Researcher: The target is an ASCH domain-containing protein, possibly just one domain of it: MKTFVITLSKTFPRTHIHSGRETNFAHLLGNGLNLTEDGLKICRHKIHTVRTNLPLWEKRISEIQSGQAVLSIREWTGRPYGSPQKELARLTGSDGVGVQALKLKDLFSSTVIDGEKVELPDLAAHDGLSFSDWYDWFRKVDLRQPMAIIHFTKFRYGKTSDSRRSEKFSLGF

The starting design is a 65-residue minibinder: QDESEFDEAVMALALAMFAAALAASGSGGDGSPSEEPQEEFDNHTAEEQEKAQKIFRKLMKKASQ

Backbone model:
Amino acid sequence: MKTFVITLSKTFPRTHIHSGRETNFAHLLGNGLNLTEDGLKICRHKIHTVRTNLPLWEKRISEIQSGQAVLSIREWTGRPYGSPQKELARLTGSDGVGVQALKLKDLFSSTVIDGEKVELPDLAAHDGLSFSDWYDWFRKVDLRQPMAIIHFTKFRYGKTSDSRRSEKFSLGF
Amino acid sequence: QDESEFDEAVMALALAMFAAALAASGSGGDGSPSEEPQEEFDNHTAEEQEKAQKIFRKLMKKASQ
């Protein structure tokens, strides 16, 4: 059984305006994993993270969903790399772990994820960040490559409750 | 293929972690912390990460002497 790791930052990175302050991601993750949909509308949470290297995470998530691997969400107990990590959660396909592609035009414009228009403040909120903190965190990221939204729960963009999608129109090509 | 590729991946990760730590420890230059290679660390397996941490700790201990 393979283990793939997501390390959540305990503090904002050194390049961030809030460098050294706590992110509170462990607590927000707990909210994300334990609250109902109604609870998530009221409480701050972290139900996904964004990583580069979309092909890697697509492969890893496929292995998790097939039962060949688990996702271990961790944080450092002390200095990064030199200290042990603490496991915050261990997730499988039954927990709803998944991946969606994210392609950003810039850091201000809404984006489209699997047919849903998504405002960046809403994306940031599900990532456990205010929009301003999210912006400062992502301002150096190379946006030319698609990224991976790694879901810790069954939540998905573009999965509205409308299971009665209008009939497909084949335009015949 | 397996052991040689694994050992190379582990060493490359450990060196990336070591370079990041050296940059953060205030090189006389700008002292700017390099972006932490945390995403690159996560892009390895848990087994690779454990072995890379052992190498990293040895490198840091030697560098402090």
């Amino acid at each position: 059984m393979k283990t793939f790791v997501i390390t959540l930052s305990k503090t904002f990175p050194r390049t961030h305006i809030h460098s050294g302050r706590e992110t509170n991601f462990a607590h927000l993750l707990g909210n994300g994993l334990n609250l109902t949909e109604d609870g998530l509308k009221i409480c701050r949470h972290k139900i996904h993270t964004v990583r580069t290297n979309l092909p890697l995470w697509e492969k890893r998530i496929s292995e998790i969903q097939s039962g060949q691997a688990v996702l271990s969400i961790r944080e450092w107990t002390g200095r990064p790399y030199g200290s042990p990590q603490k496991e915050l959660a261990r997730l499988t396909g039954s927990d709803g772990v998944g991946v969606q592609a994210l392609k950003l035009k810039d850091l201000f414009s809404s984006t489209v994820i699997d047919g849903e228009k998504v405002e960046l403040p809403d994306l940031a909120a599900h990532d456990g960040l205010s929009f301003s903190d999210w912006y400062d965190w992502f301002r150096k990221v190379d946006l030319r490559q698609p990224m991976a939204i790694i879901h810790f729960t069954k939540f998905r963009y573009g999965k509205t409750s409308d299971s009665r999608r209008s009939e497909k129109f084949s335009l015949g090509f | 293929q397996d052991e040689s590729e694994f050992d190379e991946a582990v060493m490359a990760l450990a060196l990336a972690m070591f370079a990041a730590a050296l940059a953060a420890s205030g090189s006389g230059g700008d002292g700017s912390p390099s972006e932490e290679p945390q995403e690159e660390f996560d892009n390895h397996t848990a087994e690779e990460q454990e072995k890379a941490q052992k190498i990293f700790r040895k490198l840091m201990k030697k560098a402090s002497q």

Where does it sit?

Modeller: All structures and binding outcomes here come from computational prediction rather than measurement. The binder's second helix lies against the target strand carrying Val5, Ile6 and Thr7, with target Arg51, Thr52, Leu56 and Arg60 nearby. All three binder helices meet target Tyr81, on a loop near Trp76. Each round is compared with the parent, the best design up to that point.

Researcher: What happens with D42V and M60F?

Modeller: The modelled interaction gets much weaker, and no reliable binding pose emerges. In the parent, binder Asp42 in helix 2 forms a salt bridge with target Arg51 and hydrogen-bonds to the backbone and side chain of Thr7. Valine's side chain can do neither, a likely cause, since binder Met60 in helix 3 has no persistent contact.

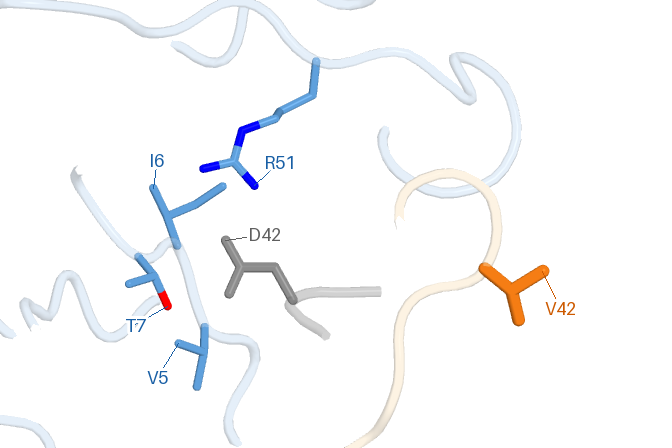
D42V laid onto the parent's pose near target Val5, Ile6, Thr7 and Arg51, with the old side chain gray, the new one orange and target residues blue. Here and below, any dashes link polar atoms that lie close in one sampled model; the text counts only contacts that most of the models share.

Researcher: And E39I with F56W?

Modeller: The pair underperforms in silico. Binder Ile39 in helix 2 still rests against target Arg51 but loses the glutamate's hydrogen bonding to Thr52. Binder Trp56 in helix 3 covers target Tyr81 and Gly82 as phenylalanine did, so the larger ring finds no new partner. Contacts also shift elsewhere, leaving the cause uncertain.

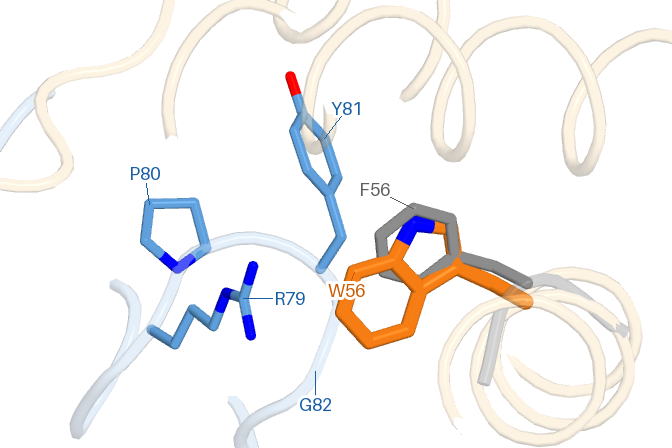
F56W beside target Pro80, Tyr81 and Gly82.

Researcher: How do F41Y and N43G fare?

Modeller: They are predicted to be strongly deleterious, leaving the binder without a dependable placement. In helix 2, binder Phe41 nestles against target Trp76 and Tyr81, while binder Asn43 touches target Leu56. An added hydroxyl may fit poorly among those rings, and glycine tends to destabilize helices.

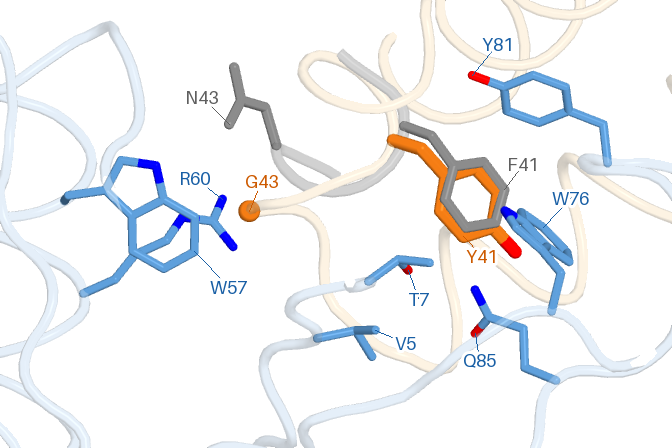
F41Y and N43G near target Trp57, Arg60, Trp76 and Tyr81.

Researcher: What about T45A and Q53K?

Modeller: This variant underperforms badly in silico, with no trustworthy pose. Binder Thr45, in a loop, only grazes the target. Binder Gln53 in helix 3 lies against target Trp76 and hydrogen-bonds to the backbone of Tyr81 and Ser83. Lysine probably cannot reproduce the amide's geometry.

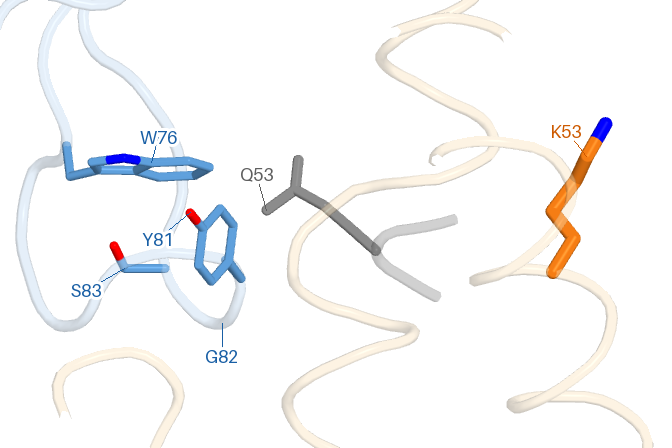
Q53K laid onto the parent's pose beside target Trp76, Tyr81, Gly82 and Ser83.

Researcher: Suppose F41Y is combined with N43A and Q53D.

Modeller: The modelled interaction weakens drastically, and the binder's position is unresolved. Alanine suits helices, so glycine's flexibility cannot explain this result. Binder Tyr41 is a recurring suspect, but Asp53 is also shorter than glutamine and lacks its hydrogen-bond donor for the target backbone.

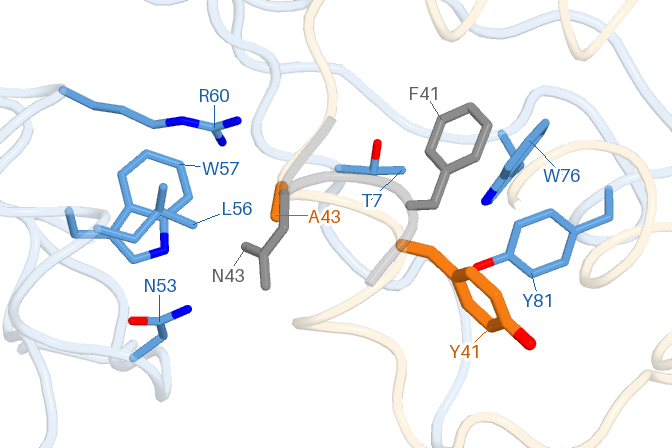
F41Y and N43A near target Leu56, Arg60, Trp76 and Tyr81.

Researcher: What do E39Q, N43W and A46H do?

Modeller: Together they are predicted to be deleterious. Binder Gln39 keeps hydrogen bonding to target Thr52, binder Trp43 adds packing with target Asn53, and binder His46 in helix 3 gains hydrogen bonds to target Thr3 and Arg74. Binder Arg57 loses its bond to target Gly82, but the contacts offer no clear explanation.

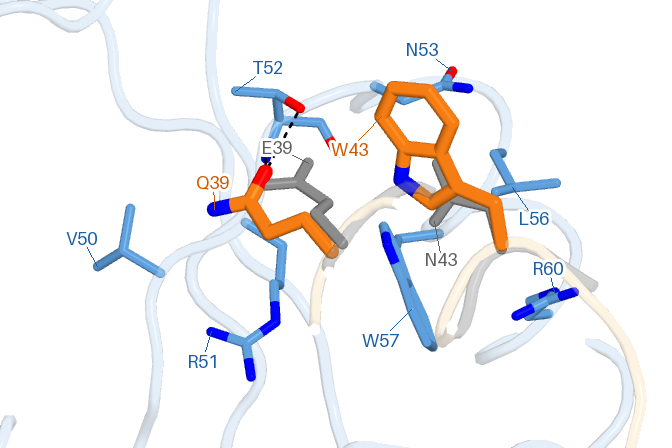
N43W and E39Q near target Arg51, Thr52, Asn53 and Leu56.

Researcher: And M17S with Q49H?

Modeller: The modelled interaction becomes far weaker, with no credible pose. Binder Met17 in helix 1 leans on target Tyr81, and binder Gln49 in helix 3 on target Val5. Serine removes hydrophobic bulk, while histidine replaces a flexible chain with a ring; either could matter.

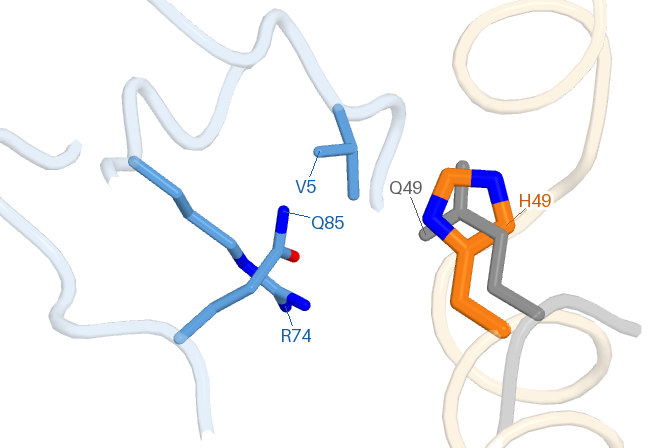
Q49H near target Val5, Arg74 and Gln85.

Researcher: How about E35D and D42Q?

Modeller: They fall far below the parent in silico, and the pose is uncertain. Binder Glu35 in helix 2 has no lasting contact in this parent, which points toward position 42. Glutamine can hydrogen-bond, but it is longer than aspartate and has no charge to pair with target Arg51.

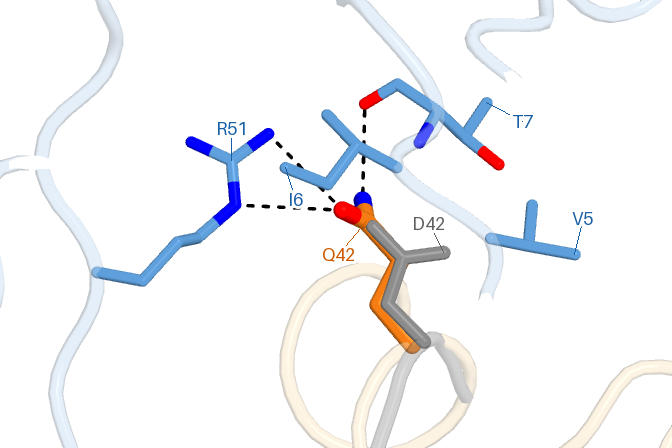
D42Q beside target Val5, Ile6, Thr7 and Arg51.

Researcher: What comes of S27E and A46I?

Modeller: The pair outperforms in silico and becomes the parent. Binder loop position 27 has no consistent contact before or after. Binder Ile46 only brushes target Thr3, Val5 and Arg74, where alanine rested on Thr3. Binder Asn43 gains a hydrogen bond to target Trp57, but the edited residues' own contacts do not explain the gain.

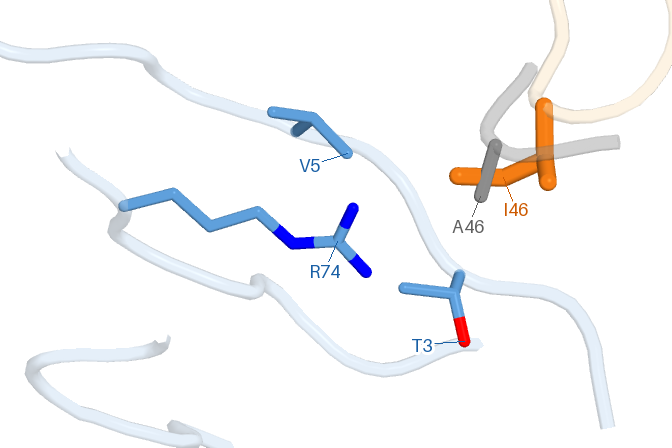
A46I near target Thr3, Val5 and Arg74.

Researcher: What about E35P, Q38L and N43D?

Modeller: The modelled interaction gets weaker. Binder Pro35 trades a salt bridge with target Arg14, present in this parent, for packing on Pro80 and Tyr81. Binder Leu38 in helix 2 loses glutamine's hydrogen bonds to target Thr7, Ser9 and Trp76. Binder Asp43 preserves asparagine's contacts, so the lost polar interactions seem the likelier cause.

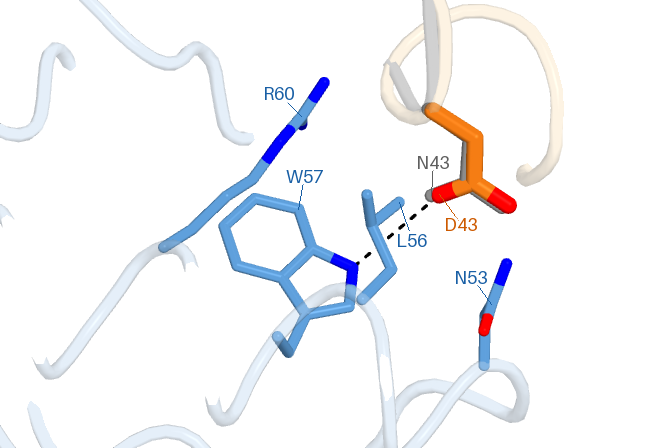
N43D beside target Asn53, Leu56, Trp57 and Arg60.

Researcher: And A23M, Q38F and N43Y?

Modeller: The prediction is severely deleterious, with no settled pose. Binder Ala23 in helix 1 sits against target Arg14, binder Gln38 bonds to target Thr7, and binder Asn43 to target Trp57. All the replacements are larger, so crowding is plausible, and phenylalanine lacks glutamine's polar tip.

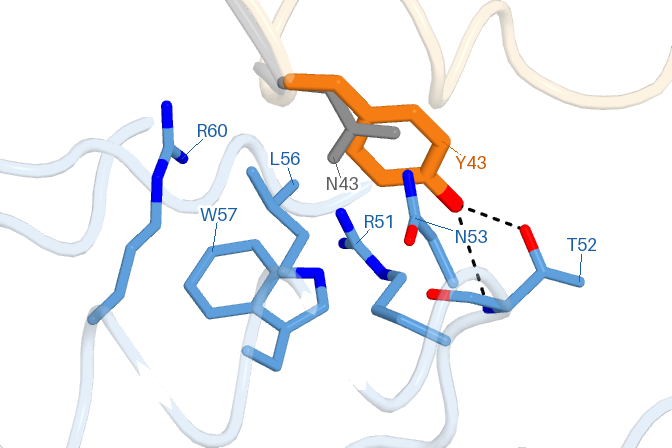
N43Y near target Asn53, Leu56, Trp57 and Arg60.

Researcher: How do E35D, D42W and R57L compare with the parent?

Modeller: They underperform by a wide margin in silico, without a convincing pose. Binder Trp42 puts a bulky, neutral ring where aspartate engages target Thr7 and Arg51, probably the main problem. Shortening binder Glu35 could also disturb its pairing with target Arg14; binder Arg57 in helix 3 only skims target Gly82 here.

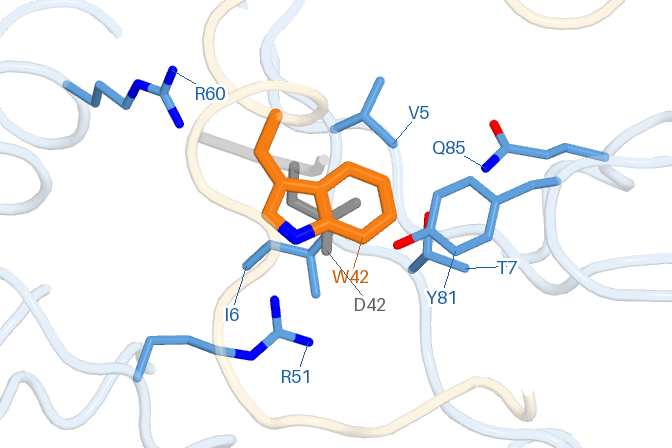
D42W near target Val5, Thr7, Arg51 and Arg60.

Researcher: What happens with P37A and E39F?

Modeller: The combination is predicted to be neutral, so the parent stays. Binder Ala37 in helix 2 exchanges proline's packing on target Tyr81 for a backbone hydrogen bond to it. Binder Phe39 keeps contact with target Arg51 but loses Thr52. Those Thr52 bonds may be dispensable, or gains elsewhere may offset them.

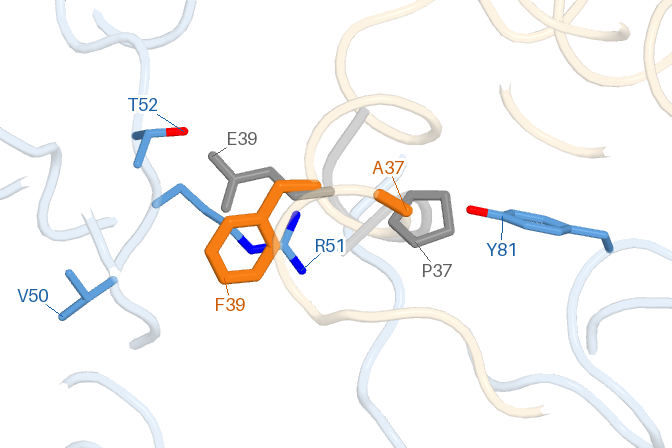
E39F and P37A near target Arg51, Thr52 and Tyr81.

Researcher: And P37A with P33L?

Modeller: The modelled interaction gets stronger, and both edits carry forward. Binder loop residue Pro33 had no stable contact; Leu33 packs against target Pro80 and Tyr81 and makes a backbone hydrogen bond with Arg14. Unlike proline, leucine has a backbone NH to donate. Binder Ala37 again bonds to target Tyr81, while binder Asp30 and Ser32 gain bonds to target Gly20, Thr11 and Phe12. The loop seems better seated, though neither edit is tested alone.

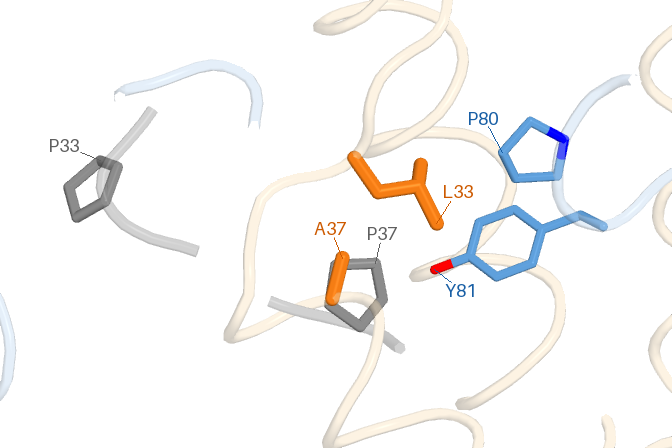
P33L and P37A beside target Pro80 and Tyr81, with the old binder laid onto the new pose.

Researcher: What do L33G, E35L and R57I give?

Modeller: A weaker modelled interaction. Binder Gly33 loses the packing on target Pro80 and Tyr81, and neighbouring loop bonds disappear, consistent with leucine steadying the loop. Binder Leu35 touches target Pro13 and Trp137 but gives up glutamate's current salt bridge to Arg51 and hydrogen bond to Trp137. Binder Ile57 cannot keep arginine's bond to target Gly82. Any of these could contribute.

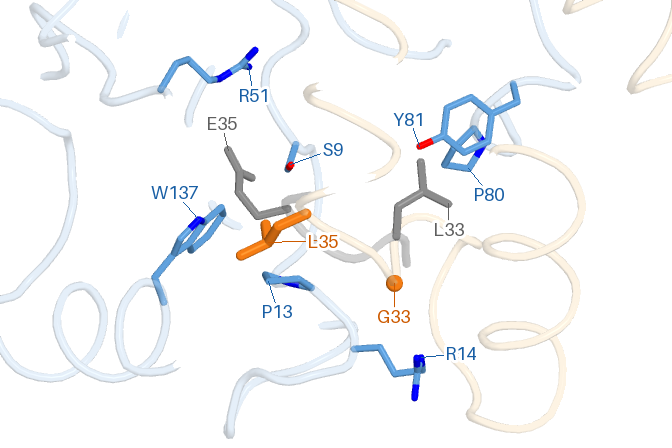
E35L and L33G near target Pro13, Arg14, Tyr81 and Trp137.

Researcher: How about A20E, Q38N and I46E?

Modeller: These are predicted to be beneficial and make the new parent. Binder Glu20 in helix 1 forms a salt bridge with target Arg14 and lies against Tyr81, which alanine hardly reached. Binder Glu46 gives up target Val5, keeps Thr3 and pairs with Arg74. Binder Asn38 bonds to the target's Thr7 backbone but loses Trp76. Charge pairing plausibly drives the gain, although the edits are not separated.

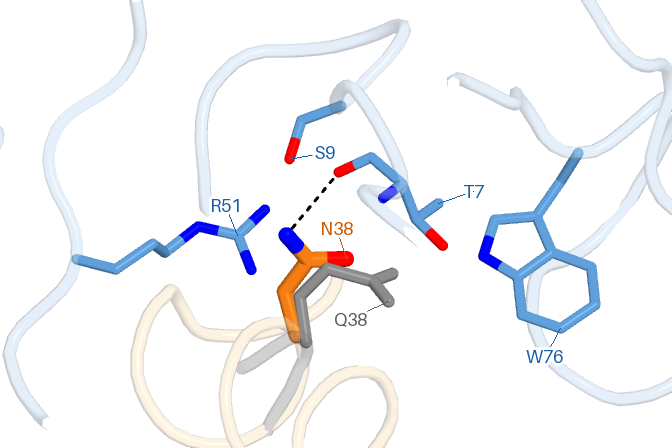
Q38N near target Thr7, Ser9, Arg51 and Trp76.

Researcher: And A24L with Q49Y?

Modeller: They underperform heavily in silico. Binder Leu24 in helix 1 reaches target Pro80, where alanine just brushed Arg14, and binder Tyr49 loses glutamine's light touch on target Val5. Binder His44, Gln53 and Phe56 lose contacts with target Arg60, Trp76 and Gly82, respectively, suggesting that the added bulk displaces helix 3.

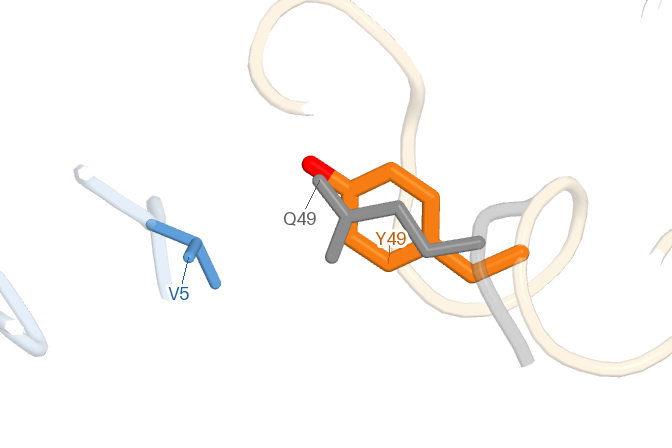
Q49Y near target Val5.

Researcher: What about A37V, E39K and D42H?

Modeller: The modelled interaction is much weaker, and no firm pose remains. Binder Lys39 and His42 remove negative charges beside target Arg51, and lysine may repel it. Binder Val37, near target Tyr81, is also less suited to a helix than alanine.

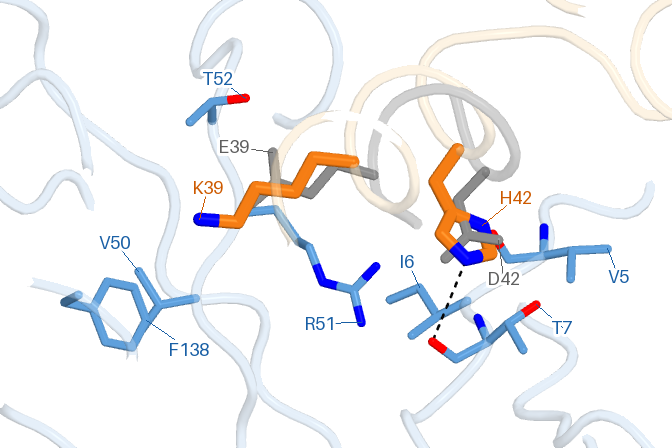
D42H and E39K near target Thr7, Arg51 and Thr52.

Researcher: How do E20N, F41L and D42E fare?

Modeller: They are predicted to be deleterious. Binder Asn20 hydrogen-bonds to target Tyr81 but loses the Arg14 salt bridge, while binder Leu41 still meets target Trp76 and Tyr81. Binder Glu42 keeps target Arg51 and the Thr7 backbone, yet loses Val5 and the Thr7 side chain. It is the only replacement at 42 to retain a pose, suggesting that charge matters and aspartate's length fits better.

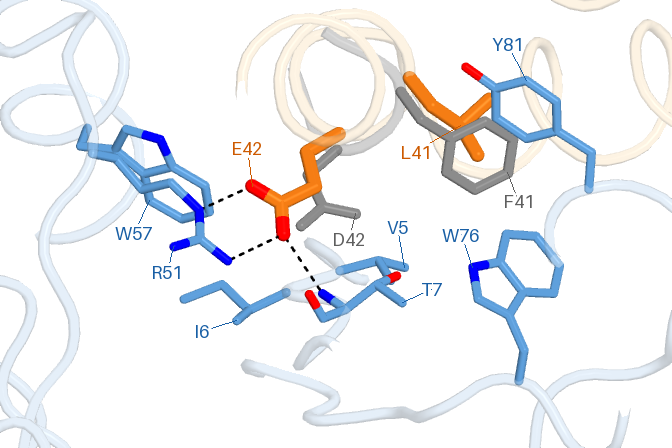
D42E and F41L near target Thr7, Arg51, Trp76 and Tyr81.

Researcher: Which design is best overall?

Modeller: The one carrying A20E, S27E, P33L, P37A, Q38N and A46E. It far outperforms the start in silico, with a confidently predicted interface: QDESEFDEAVMALALAMFAEALAASGEGGDGSLSEEANEEFDNHTEEEQEKAQKIFRKLMKKASQ

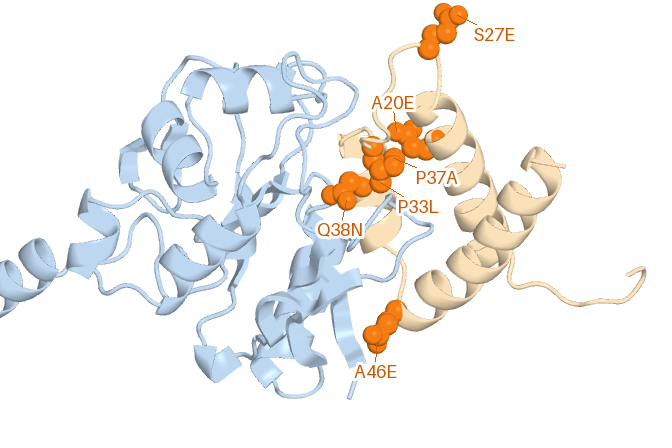
The final complex, with the target pale blue, the binder pale orange and side chains that differ from the start as orange spheres.

Researcher: What does this target want from a binder?

Modeller: The predictions favor aspartate at binder position 42, linking target Thr7 and Arg51, and glutamates at binder positions 20 and 46, facing target Arg14 and Arg74. They favor hydrophobic packing around target Tyr81 from binder Met17, Leu33, Phe41 and Phe56. Amides suit binder position 38, by target Thr7, position 43, by target Leu56, and position 53, by the target's Tyr81 loop. Binder position 39 appears more tolerant.

Because edits come in groups, individual preferences remain inferences. With that caveat, the predictions argue against removing the charge at binder position 42, placing lysine beside target Arg51, and introducing tyrosine at binder position 41, nonpolar side chains at 38, charges at 53 or rings at 49.